# Mutating a nanobody against a DUF732 domain-containing protein

The site addressed on this DUF732 domain-containing protein from Actinomycetes posed a problem of mixed chemistry. Its helices and adjoining loops set leucine, valine and alanine beside charged and polar side chains, so a binder had to cover nonpolar surface without stranding groups that prefer water. All structures and binding outcomes described here were predicted by computation, and none came from an experiment.

Target sequence: MKRLLLLAGLSAMVGLAAPAHAAPSGVDGQFLATLSGAGLSHRASDQATVSAGRAVCQLMDAGLSPMDTVVAVQATNPGFTIQTAGQFAAISTAHYCPEHM

Starting nanobody (VHH, 117 residues): EVQLVESGGGLVQPGGSLRLSCAASGGTSYYQVSGWFRQAPGKEREFVAAINLKRRKTAYADSVKGRFTISADNSKNTAYLQMNSLKPEDTAVYYCAKIKRGSAADWGQGTLVTVSS

Modelled complex:
Amino acid sequence: MKRLLLLAGLSAMVGLAAPAHAAPSGVDGQFLATLSGAGLSHRASDQATVSAGRAVCQLMDAGLSPMDTVVAVQATNPGFTIQTAGQFAAISTAHYCPEHM
Amino acid sequence: EVQLVESGGGLVQPGGSLRLSCAASGGTSYYQVSGWFRQAPGKEREFVAAINLKRRKTAYADSVKGRFTISADNSKNTAYLQMNSLKPEDTAVYYCAKIKRGSAADWGQGTLVTVSS
Repeated sequence: MKRLLLLAGLSAMVGLAAPAHAAPSGVDGQFLATLSGAGLSHRASDQATVSAGRAVCQLMDAGLSPMDTVVAVQATNPGFTIQTAGQFAAISTAHYCPEHM
Repeated sequence: EVQLVESGGGLVQPGGSLRLSCAASGGTSYYQVSGWFRQAPGKEREFVAAINLKRRKTAYADSVKGRFTISADNSKNTAYLQMNSLKPEDTAVYYCAKIKRGSAADWGQGTLVTVSS
């Protein structure tokens, strides 16, 4: 199954039971779709996931290095390995603050 | 070992204010960043605010921008979170973290903030 492609496009098929909330638009929707395709859907809600992704950029704006930011991501997401935290941080940066790349 | 101790939590009405403190004791560590995180009951821990202790640059979660102000007094090894215009959604245990270069963060035990009418 191509999870990367299907999750980005499924909002219309599933909308009968929960139409408006299932397909966040814009950057948040693209971010969530990329995470899901990478198998990183860790948080209980889309709002919590988006907030965690934006926090990556906010930490780097405060002056954390990329590695220190990854450590902070791991610390706030129990069960993340350092590799998973790094992947989450990279996806977040690419969507919300590509200038930090 | 270094201990981080949060204080200043409590019960406050909506629209009220609280000031949290996070003091480091039990040794000397060179922290680059001090931050605040919070965890509401049944929810995941989330970022609130951070300050770079040398450059004094600050960052905030979108949900608290304009209402919360982080600051630090390096001579006391203490970071502060001024919380204004508090809402019921701000109810959580607030955790302080201090981050060293290349190391895991040190965490405090948390202080409870309850915003209820």

Residues were numbered sequentially along each chain, without an antibody numbering scheme. In the starting model, the binder's framework residues Phe37, Phe47 and Trp107 lay against the target's helices, and its Glu44 formed a salt bridge with target Arg43. Its CDR2 loop met target Gln58, Asp61 and Ala62, while its Val33 (CDR1) and Ile99 (CDR3) both contacted target Leu64. Each trial mutated the template, meaning the best design so far, and was compared with it. All mutations were in the binder.

## Trial 1: Ile99Val/Gly102Leu/Ser103Asn

Ile99Val/Gly102Leu/Ser103Asn was predicted to make the binder less potent. In CDR3, Ile99 had contacted target Leu64 and Asp68, the Gly102 backbone had hydrogen-bonded to that aspartate, and Ser103 had grazed target Val71. The variant could not be placed reliably. A shorter side chain at 99 or a less flexible backbone at 102 may have contributed, and the starting design remained the template.

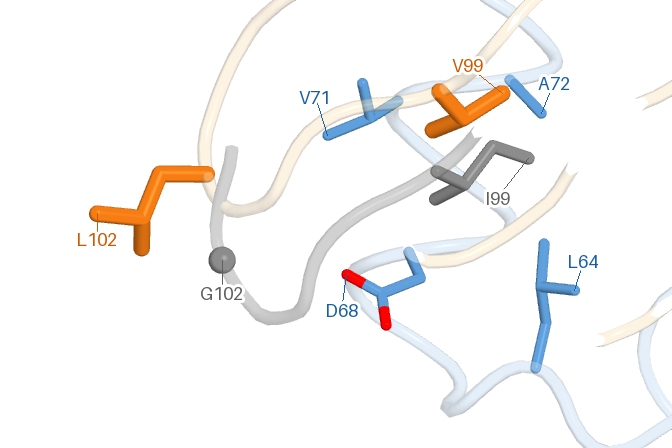
Ile99Val/Gly102Leu near target Leu64, Asp68, Val71 and Ala72, with old side chains gray, new ones orange and target residues blue. The close-ups each come from a single predicted structure, whose polar contacts are dashed; a bond that most other predictions lack is treated as absent in the text.

## Trial 2: Arg56Asp/Thr58Ser/Ile99Phe

In the Arg56Asp/Thr58Ser/Ile99Phe variant, modelled binding was stronger than in the template. Phe99 kept the contact with target Leu64 and exchanged target Asp68 for Ala72, a plausibly better partner for a nonpolar ring. In CDR2, position 56 made no lasting contact before or after, Ser58 came to graze target Ala62, and Lys57 ceased resting against target Asp61. All three mutations were carried forward, their individual contributions unresolved.

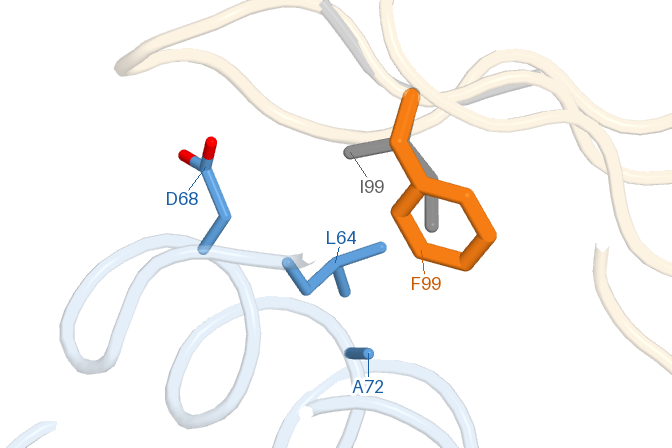
Ile99Phe with target Leu64, Asp68 and Ala72.

## Trial 3: Arg55Asp/Lys57Val

The calculations indicated that Arg55Asp/Lys57Val strongly disfavored complex formation. In CDR2, Arg55 had brushed target Gly63 and Lys57 had rested on target Ala62. No dependable complex emerged. Making the loop more negative near target Asp61 may have been unfavorable, and the template was retained.

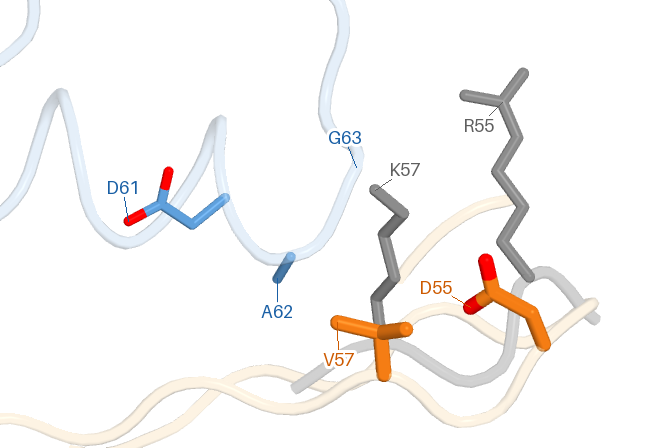
Arg55Asp/Lys57Val with target Asp61, Ala62 and Gly63.

## Trial 4: Ala59Gln/Ala104Trp

For Ala59Gln/Ala104Trp, the predicted outcome was a large loss of affinity. Ala59 in CDR2 had sat against target Gln58, and Ala104 in CDR3 had skimmed target Val71. Either larger side chain could have crowded the interface, but the variant's position was too uncertain to tell. Neither was kept.

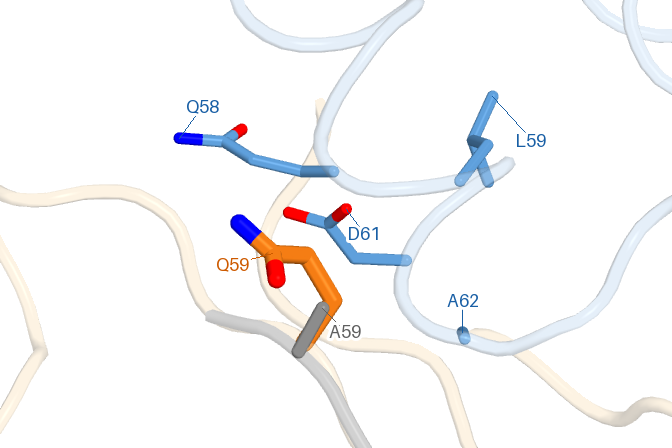
Ala59Gln, overlaid on the earlier pose, with target Gln58, Leu59, Asp61 and Ala62.

## Trial 5: Gln32Arg/Lys57Val/Phe99Val

With Gln32Arg/Lys57Val/Phe99Val present, the binder's hold was expected to loosen greatly, and no reliable arrangement was found. Gln32 in CDR1 had only brushed target Asp68. Any attraction between arginine and that aspartate apparently failed to offset replacing Lys57, beside target Ala62, and Phe99, against target Leu64 and Ala72. The template stood.

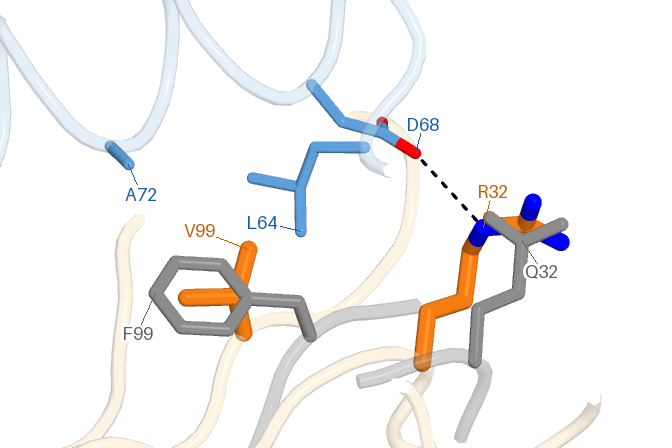
Gln32Arg/Phe99Val with target Leu64, Asp68 and Ala72.

## Trial 6: Val33Pro/Ala59Gly/Phe99Gln

Val33Pro/Ala59Gly/Phe99Gln rendered the binder far less potent in the prediction, leaving its placement unresolved. Val33 and Phe99 had covered target Leu64, and Ala59 had met target Gln58. Proline restricts the backbone, glycine lacks alanine's methyl group, and glutamine is polar, so each offered a possible cause. The set was discarded.

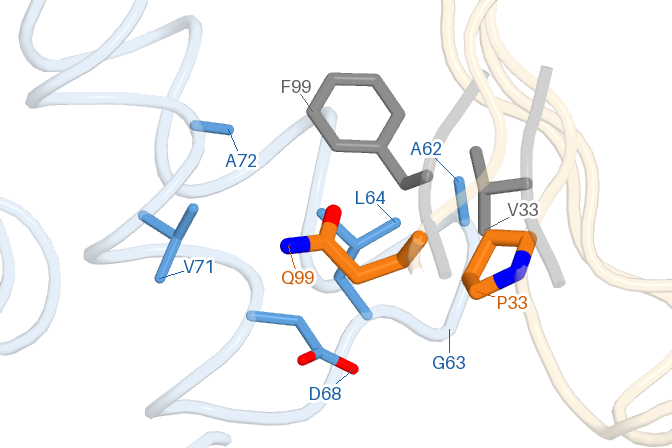
Val33Pro/Phe99Gln with target Leu64, Asp68, Ala72 and neighboring residues.

## Trial 7: Ser34Ala/Arg55Lys

In the Ser34Ala/Arg55Lys variant, computed binding was stronger than in the template. Position 34 in CDR1 had no sustained target contact in either form, while Lys55 kept the positive charge but gave up arginine's slight contact with target Gly63. The contacts did not explain the gain. The variant became the template.

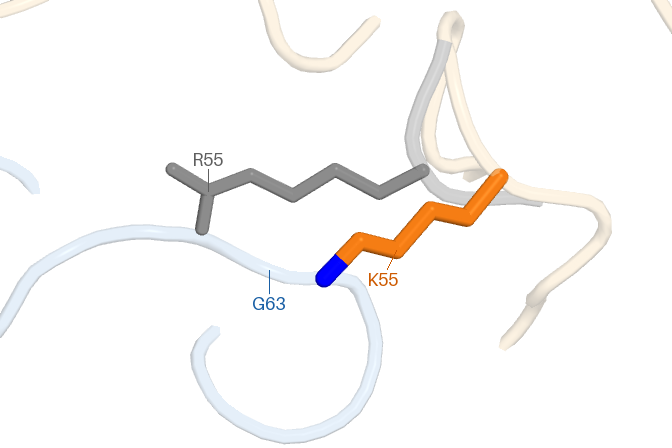
Arg55Lys with target Gly63.

## Trial 8: Ala50Val/Phe99Trp

According to the calculations, Ala50Val/Phe99Trp strongly disfavored association. Ala50 in CDR2 had grazed target Leu59 and Ala62, whereas Val50 pressed against the leucine. Trp99 retained target Ala72 and reached Val71 but left Leu64. The binder also lost the Gly102 hydrogen bond to target Asp68 and the Trp107 contact with target Thr76. The added bulk may have shifted the interface, and both mutations were dropped.

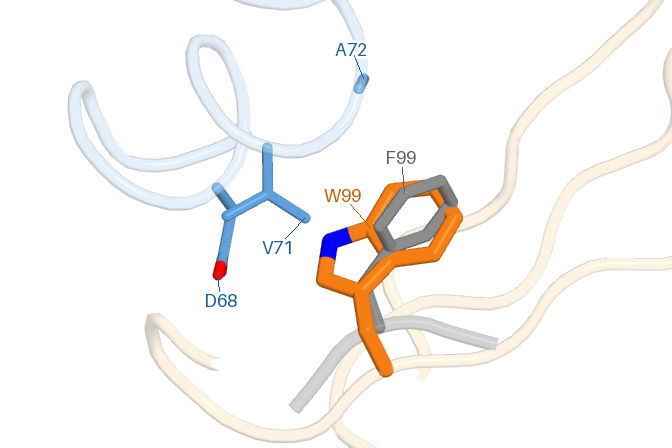
Phe99Trp, with the old binder overlaid on the new pose, beside target Asp68, Val71 and Ala72.

## Trial 9: Val33Lys

For Val33Lys, the predicted outcome was a large gain of affinity. Valine had contacted only target Leu64. Lysine preserved that contact and also lay against target Asp68, forming a salt bridge. Its hydrocarbon stem and charged tip probably suited this pairing of a nonpolar residue with an acid.

Elsewhere, binder Phe37 gained target Ala72, and binder Asn52 exchanged its hydrogen bond to the target Ala62 backbone for a backbone-to-backbone one, adding a bond to the target Gly63 backbone. The Gly102 bond to target Asp68 and the Trp107 contact with target Thr76 disappeared, so these were evidently dispensable here. Lys33 entered the template.

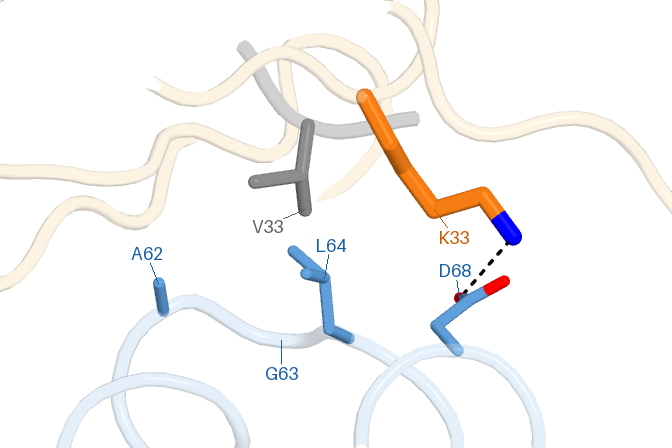
Val33Lys with target Ala62, Gly63, Leu64 and Asp68.

## Trial 10: Ile51Leu/Phe99Leu

With Ile51Leu/Phe99Leu, the modelled hold on the target loosened sharply, and no trustworthy complex was obtained. Ile51 in CDR2 had only skimmed target Ala62 and Leu64, whereas Phe99 by then spanned target Leu64, Asp68 and Ala72. Loss of the ring seemed the likelier cause, although it was not isolated. The template was unchanged.

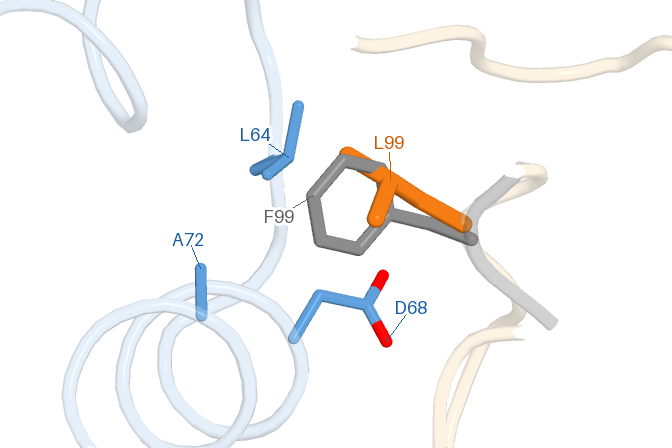
Phe99Leu with target Leu64, Asp68 and Ala72.

## Trial 11: Phe99Ile

Phe99Ile alone was predicted to make the binder much less potent. The restored isoleucine contacted target Leu64 and Asp68 but fell short of Ala72. Binder Lys33 also lost target Leu64, binder Phe37 lost target Ala72, and binder Asn52 lost its backbone-to-backbone bond with target Ala62. This suggested that the ring both filled the space and steadied neighboring contacts. Phe99 was retained.

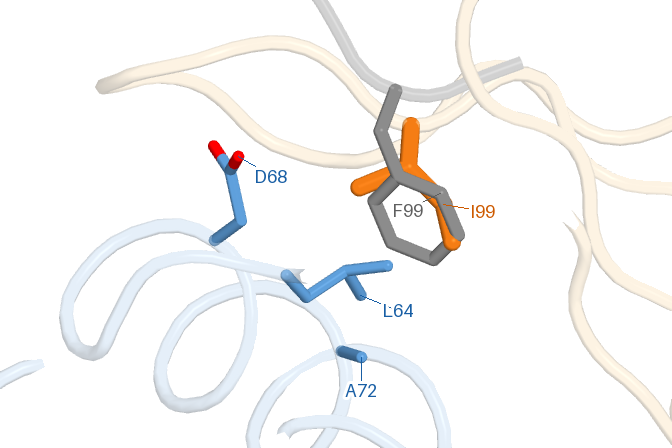
Phe99Ile with target Leu64, Asp68 and Ala72.

## Trial 12: Lys33Arg/Ser58Thr/Ala105Leu

In the Lys33Arg/Ser58Thr/Ala105Leu variant, predicted binding was weaker than in the template. Arg33 kept the target Leu64 contact and the salt bridge but no longer lay closely against target Asp68. Thr58 grazed target Ala62 as serine had, and Leu105 in CDR3 made firmer contact with target Val71 than alanine had.

Binder Glu44 gained target Pro78, but hydrogen bonds from binder Glu44, Arg45 and Asn52 to target Ala44, Arg43 and Ala62, respectively, were lost. These losses may have outweighed the added contacts, and the variant was set aside.

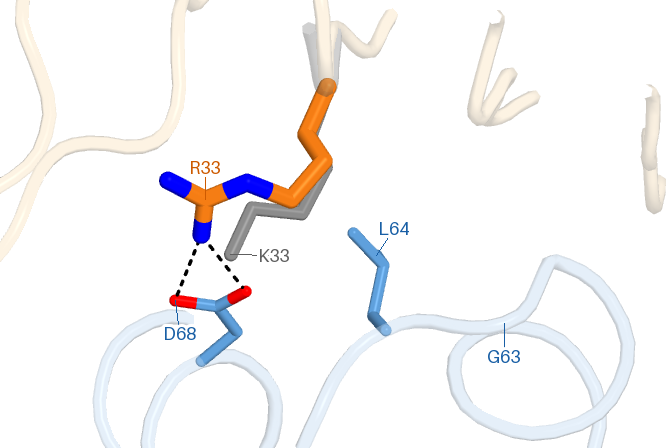
Lys33Arg with target Gly63, Leu64 and Asp68.

## Trial 13: Ile51Tyr

The calculations indicated that Ile51Tyr disfavored complex formation. Both side chains made only marginal contact with target Ala62 and Leu64, so the contacts offered no explanation. Tyrosine may have fitted less well within the binder itself, and Ile51 stayed.

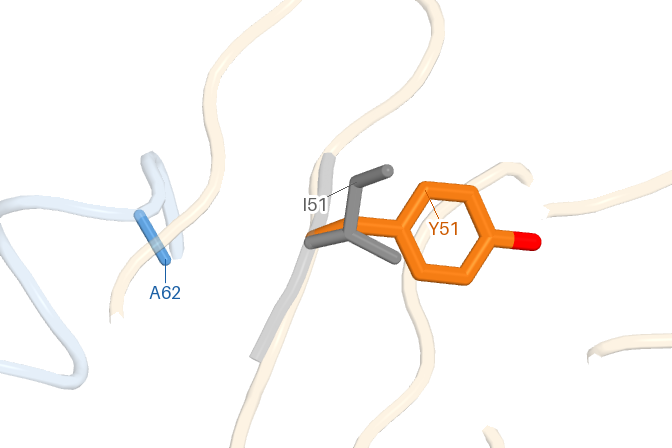
Ile51Tyr with target Ala62.

## Trial 14: Phe99Tyr/Ser103Thr/Ala104Tyr

For Phe99Tyr/Ser103Thr/Ala104Tyr, a large loss of affinity was predicted, with no well-defined binding geometry. Ser103 and Ala104 had only brushed target Val71. A hydroxyl at 99 may have been poorly accommodated between target Leu64 and Ala72, or Tyr104 may have been too bulky. None of the mutations was adopted.

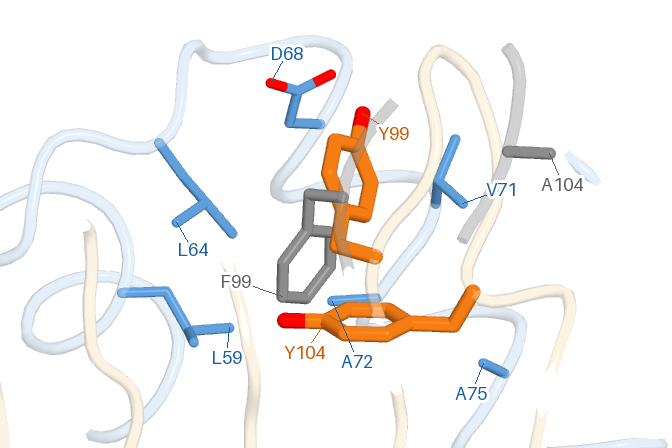
Phe99Tyr/Ala104Tyr with target Leu64, Asp68, Val71, Ala72 and neighboring residues.

## Trial 15: Ala104Ser

With Ala104Ser, the binder's hold was expected to stay about the same. Serine skimmed target Val71 just as alanine had, suggesting that this peripheral position tolerated a small polar group. The template kept Ala104.

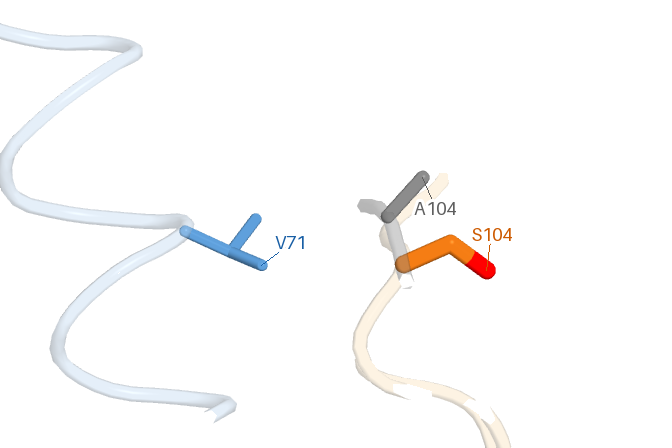
Ala104Ser with target Val71.

## Trial 16: Phe99Ala/Ser103Thr

Phe99Ala/Ser103Thr rendered the binder far less potent in the calculations, which could not position it with certainty. Ser103 had made little contact with target Val71, so the likelier cause was a methyl group's inability to span target Leu64 and Ala72 from position 99. The template remained.

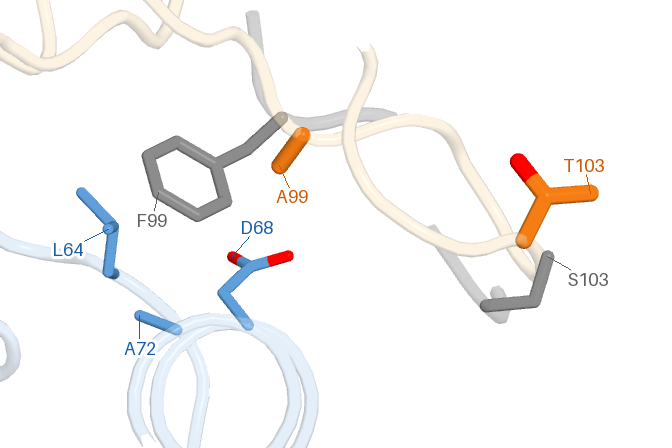
Phe99Ala/Ser103Thr, overlaid on the earlier pose, with target Leu64, Asp68 and Ala72.

## Trial 17: Ser58Arg/Ala59Leu

In the Ser58Arg/Ala59Leu variant, modelled binding was much weaker, and no credible complex formed. Binder Ser58 had grazed target Ala62, while binder Ala59 had nestled against target Gln58, Asp61 and Ala62. Together with the glutamine and glycine variants, this hinted that alanine fitted position 59 closely, although it was never mutated alone. Both mutations were rejected.

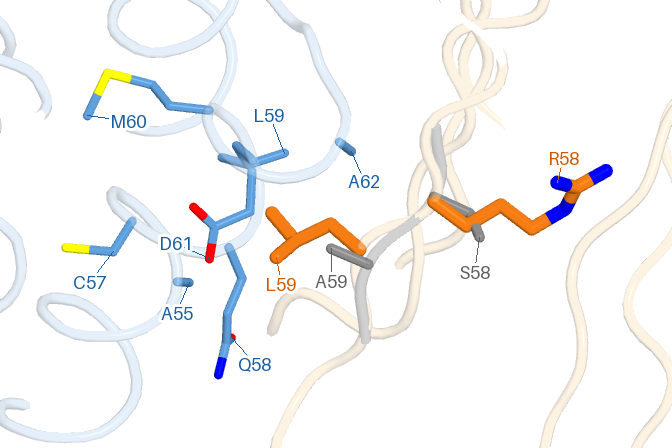
Ser58Arg/Ala59Leu, overlaid on the earlier pose, with target Gln58, Asp61, Ala62 and neighboring residues.

## Trial 18: Lys55Asn/Phe99Ile

The calculations indicated that Lys55Asn/Phe99Ile strongly disfavored binding, and the variant's orientation was uncertain. Asparagine removed a positive charge at the fringe, near target Gly63. Because Phe99Ile alone had caused a large predicted loss, the role of Lys55Asn could not be judged. The template was kept.

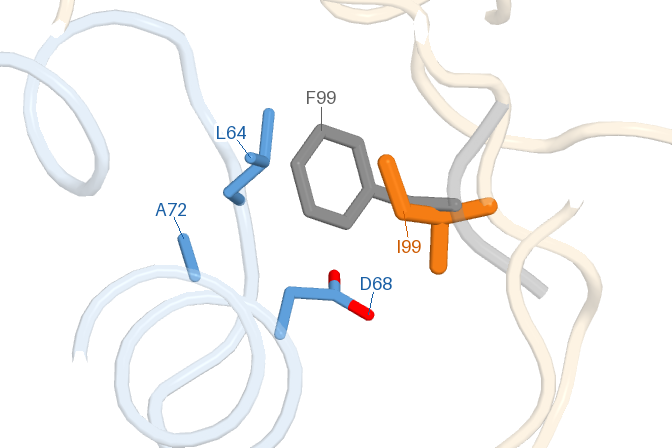
Phe99Ile, overlaid on the earlier pose, with target Leu64, Asp68 and Ala72.

## The final design and the target's preferences

The best design, from trial 9, carried Val33Lys/Ser34Ala/Arg55Lys/Arg56Asp/Thr58Ser/Ile99Phe. It was predicted to bind far better than the starting nanobody, with a confidently modelled interface.

Final sequence: EVQLVESGGGLVQPGGSLRLSCAASGGTSYYQKAGWFRQAPGKEREFVAAINLKKDKSAYADSVKGRFTISADNSKNTAYLQMNSLKPEDTAVYYCAKFKRGSAADWGQGTLVTVSS

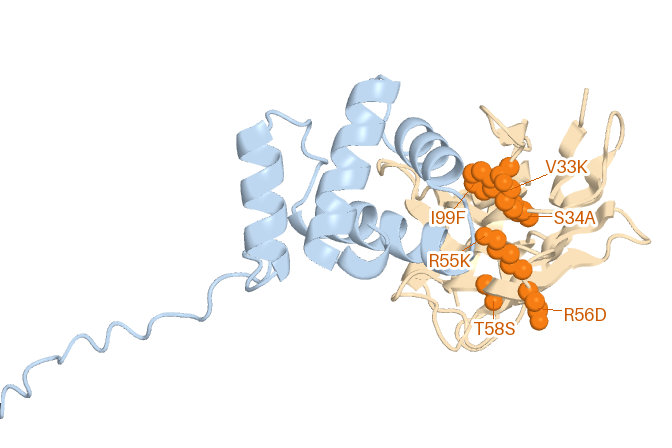
The final complex, with the target pale blue, the binder pale orange and side chains differing from the start as orange spheres.

The predictions most clearly favored two binder residues, each supported by a single mutation: lysine at 33, covering target Leu64 while pairing with Asp68, and phenylalanine at 99, spanning target Leu64, Asp68 and Ala72. Every replacement of Phe99, whether smaller, larger or more polar, belonged to a much poorer variant.

With less certainty, they favored binder Ala50 against target Leu64, and binder Ala59 and Lys57 against target Ala62. Unmutated binder residues completed the interface. Asn52 hydrogen-bonded to the backbone of target Ala62 and Gly63, Tyr60 and Asp62 to target Gln58, and Glu44 and Arg45 to the target loop at Arg43 and Ala44. The aromatic framework residues Phe37, Phe47 and Trp107 covered the target's helices.

The changes to avoid, according to the predictions, were removal of the Phe99 ring, tyrosine at binder position 51 and, more tentatively, added bulk at 50, 59 or 104 or loss of positive charge at 55 and 57.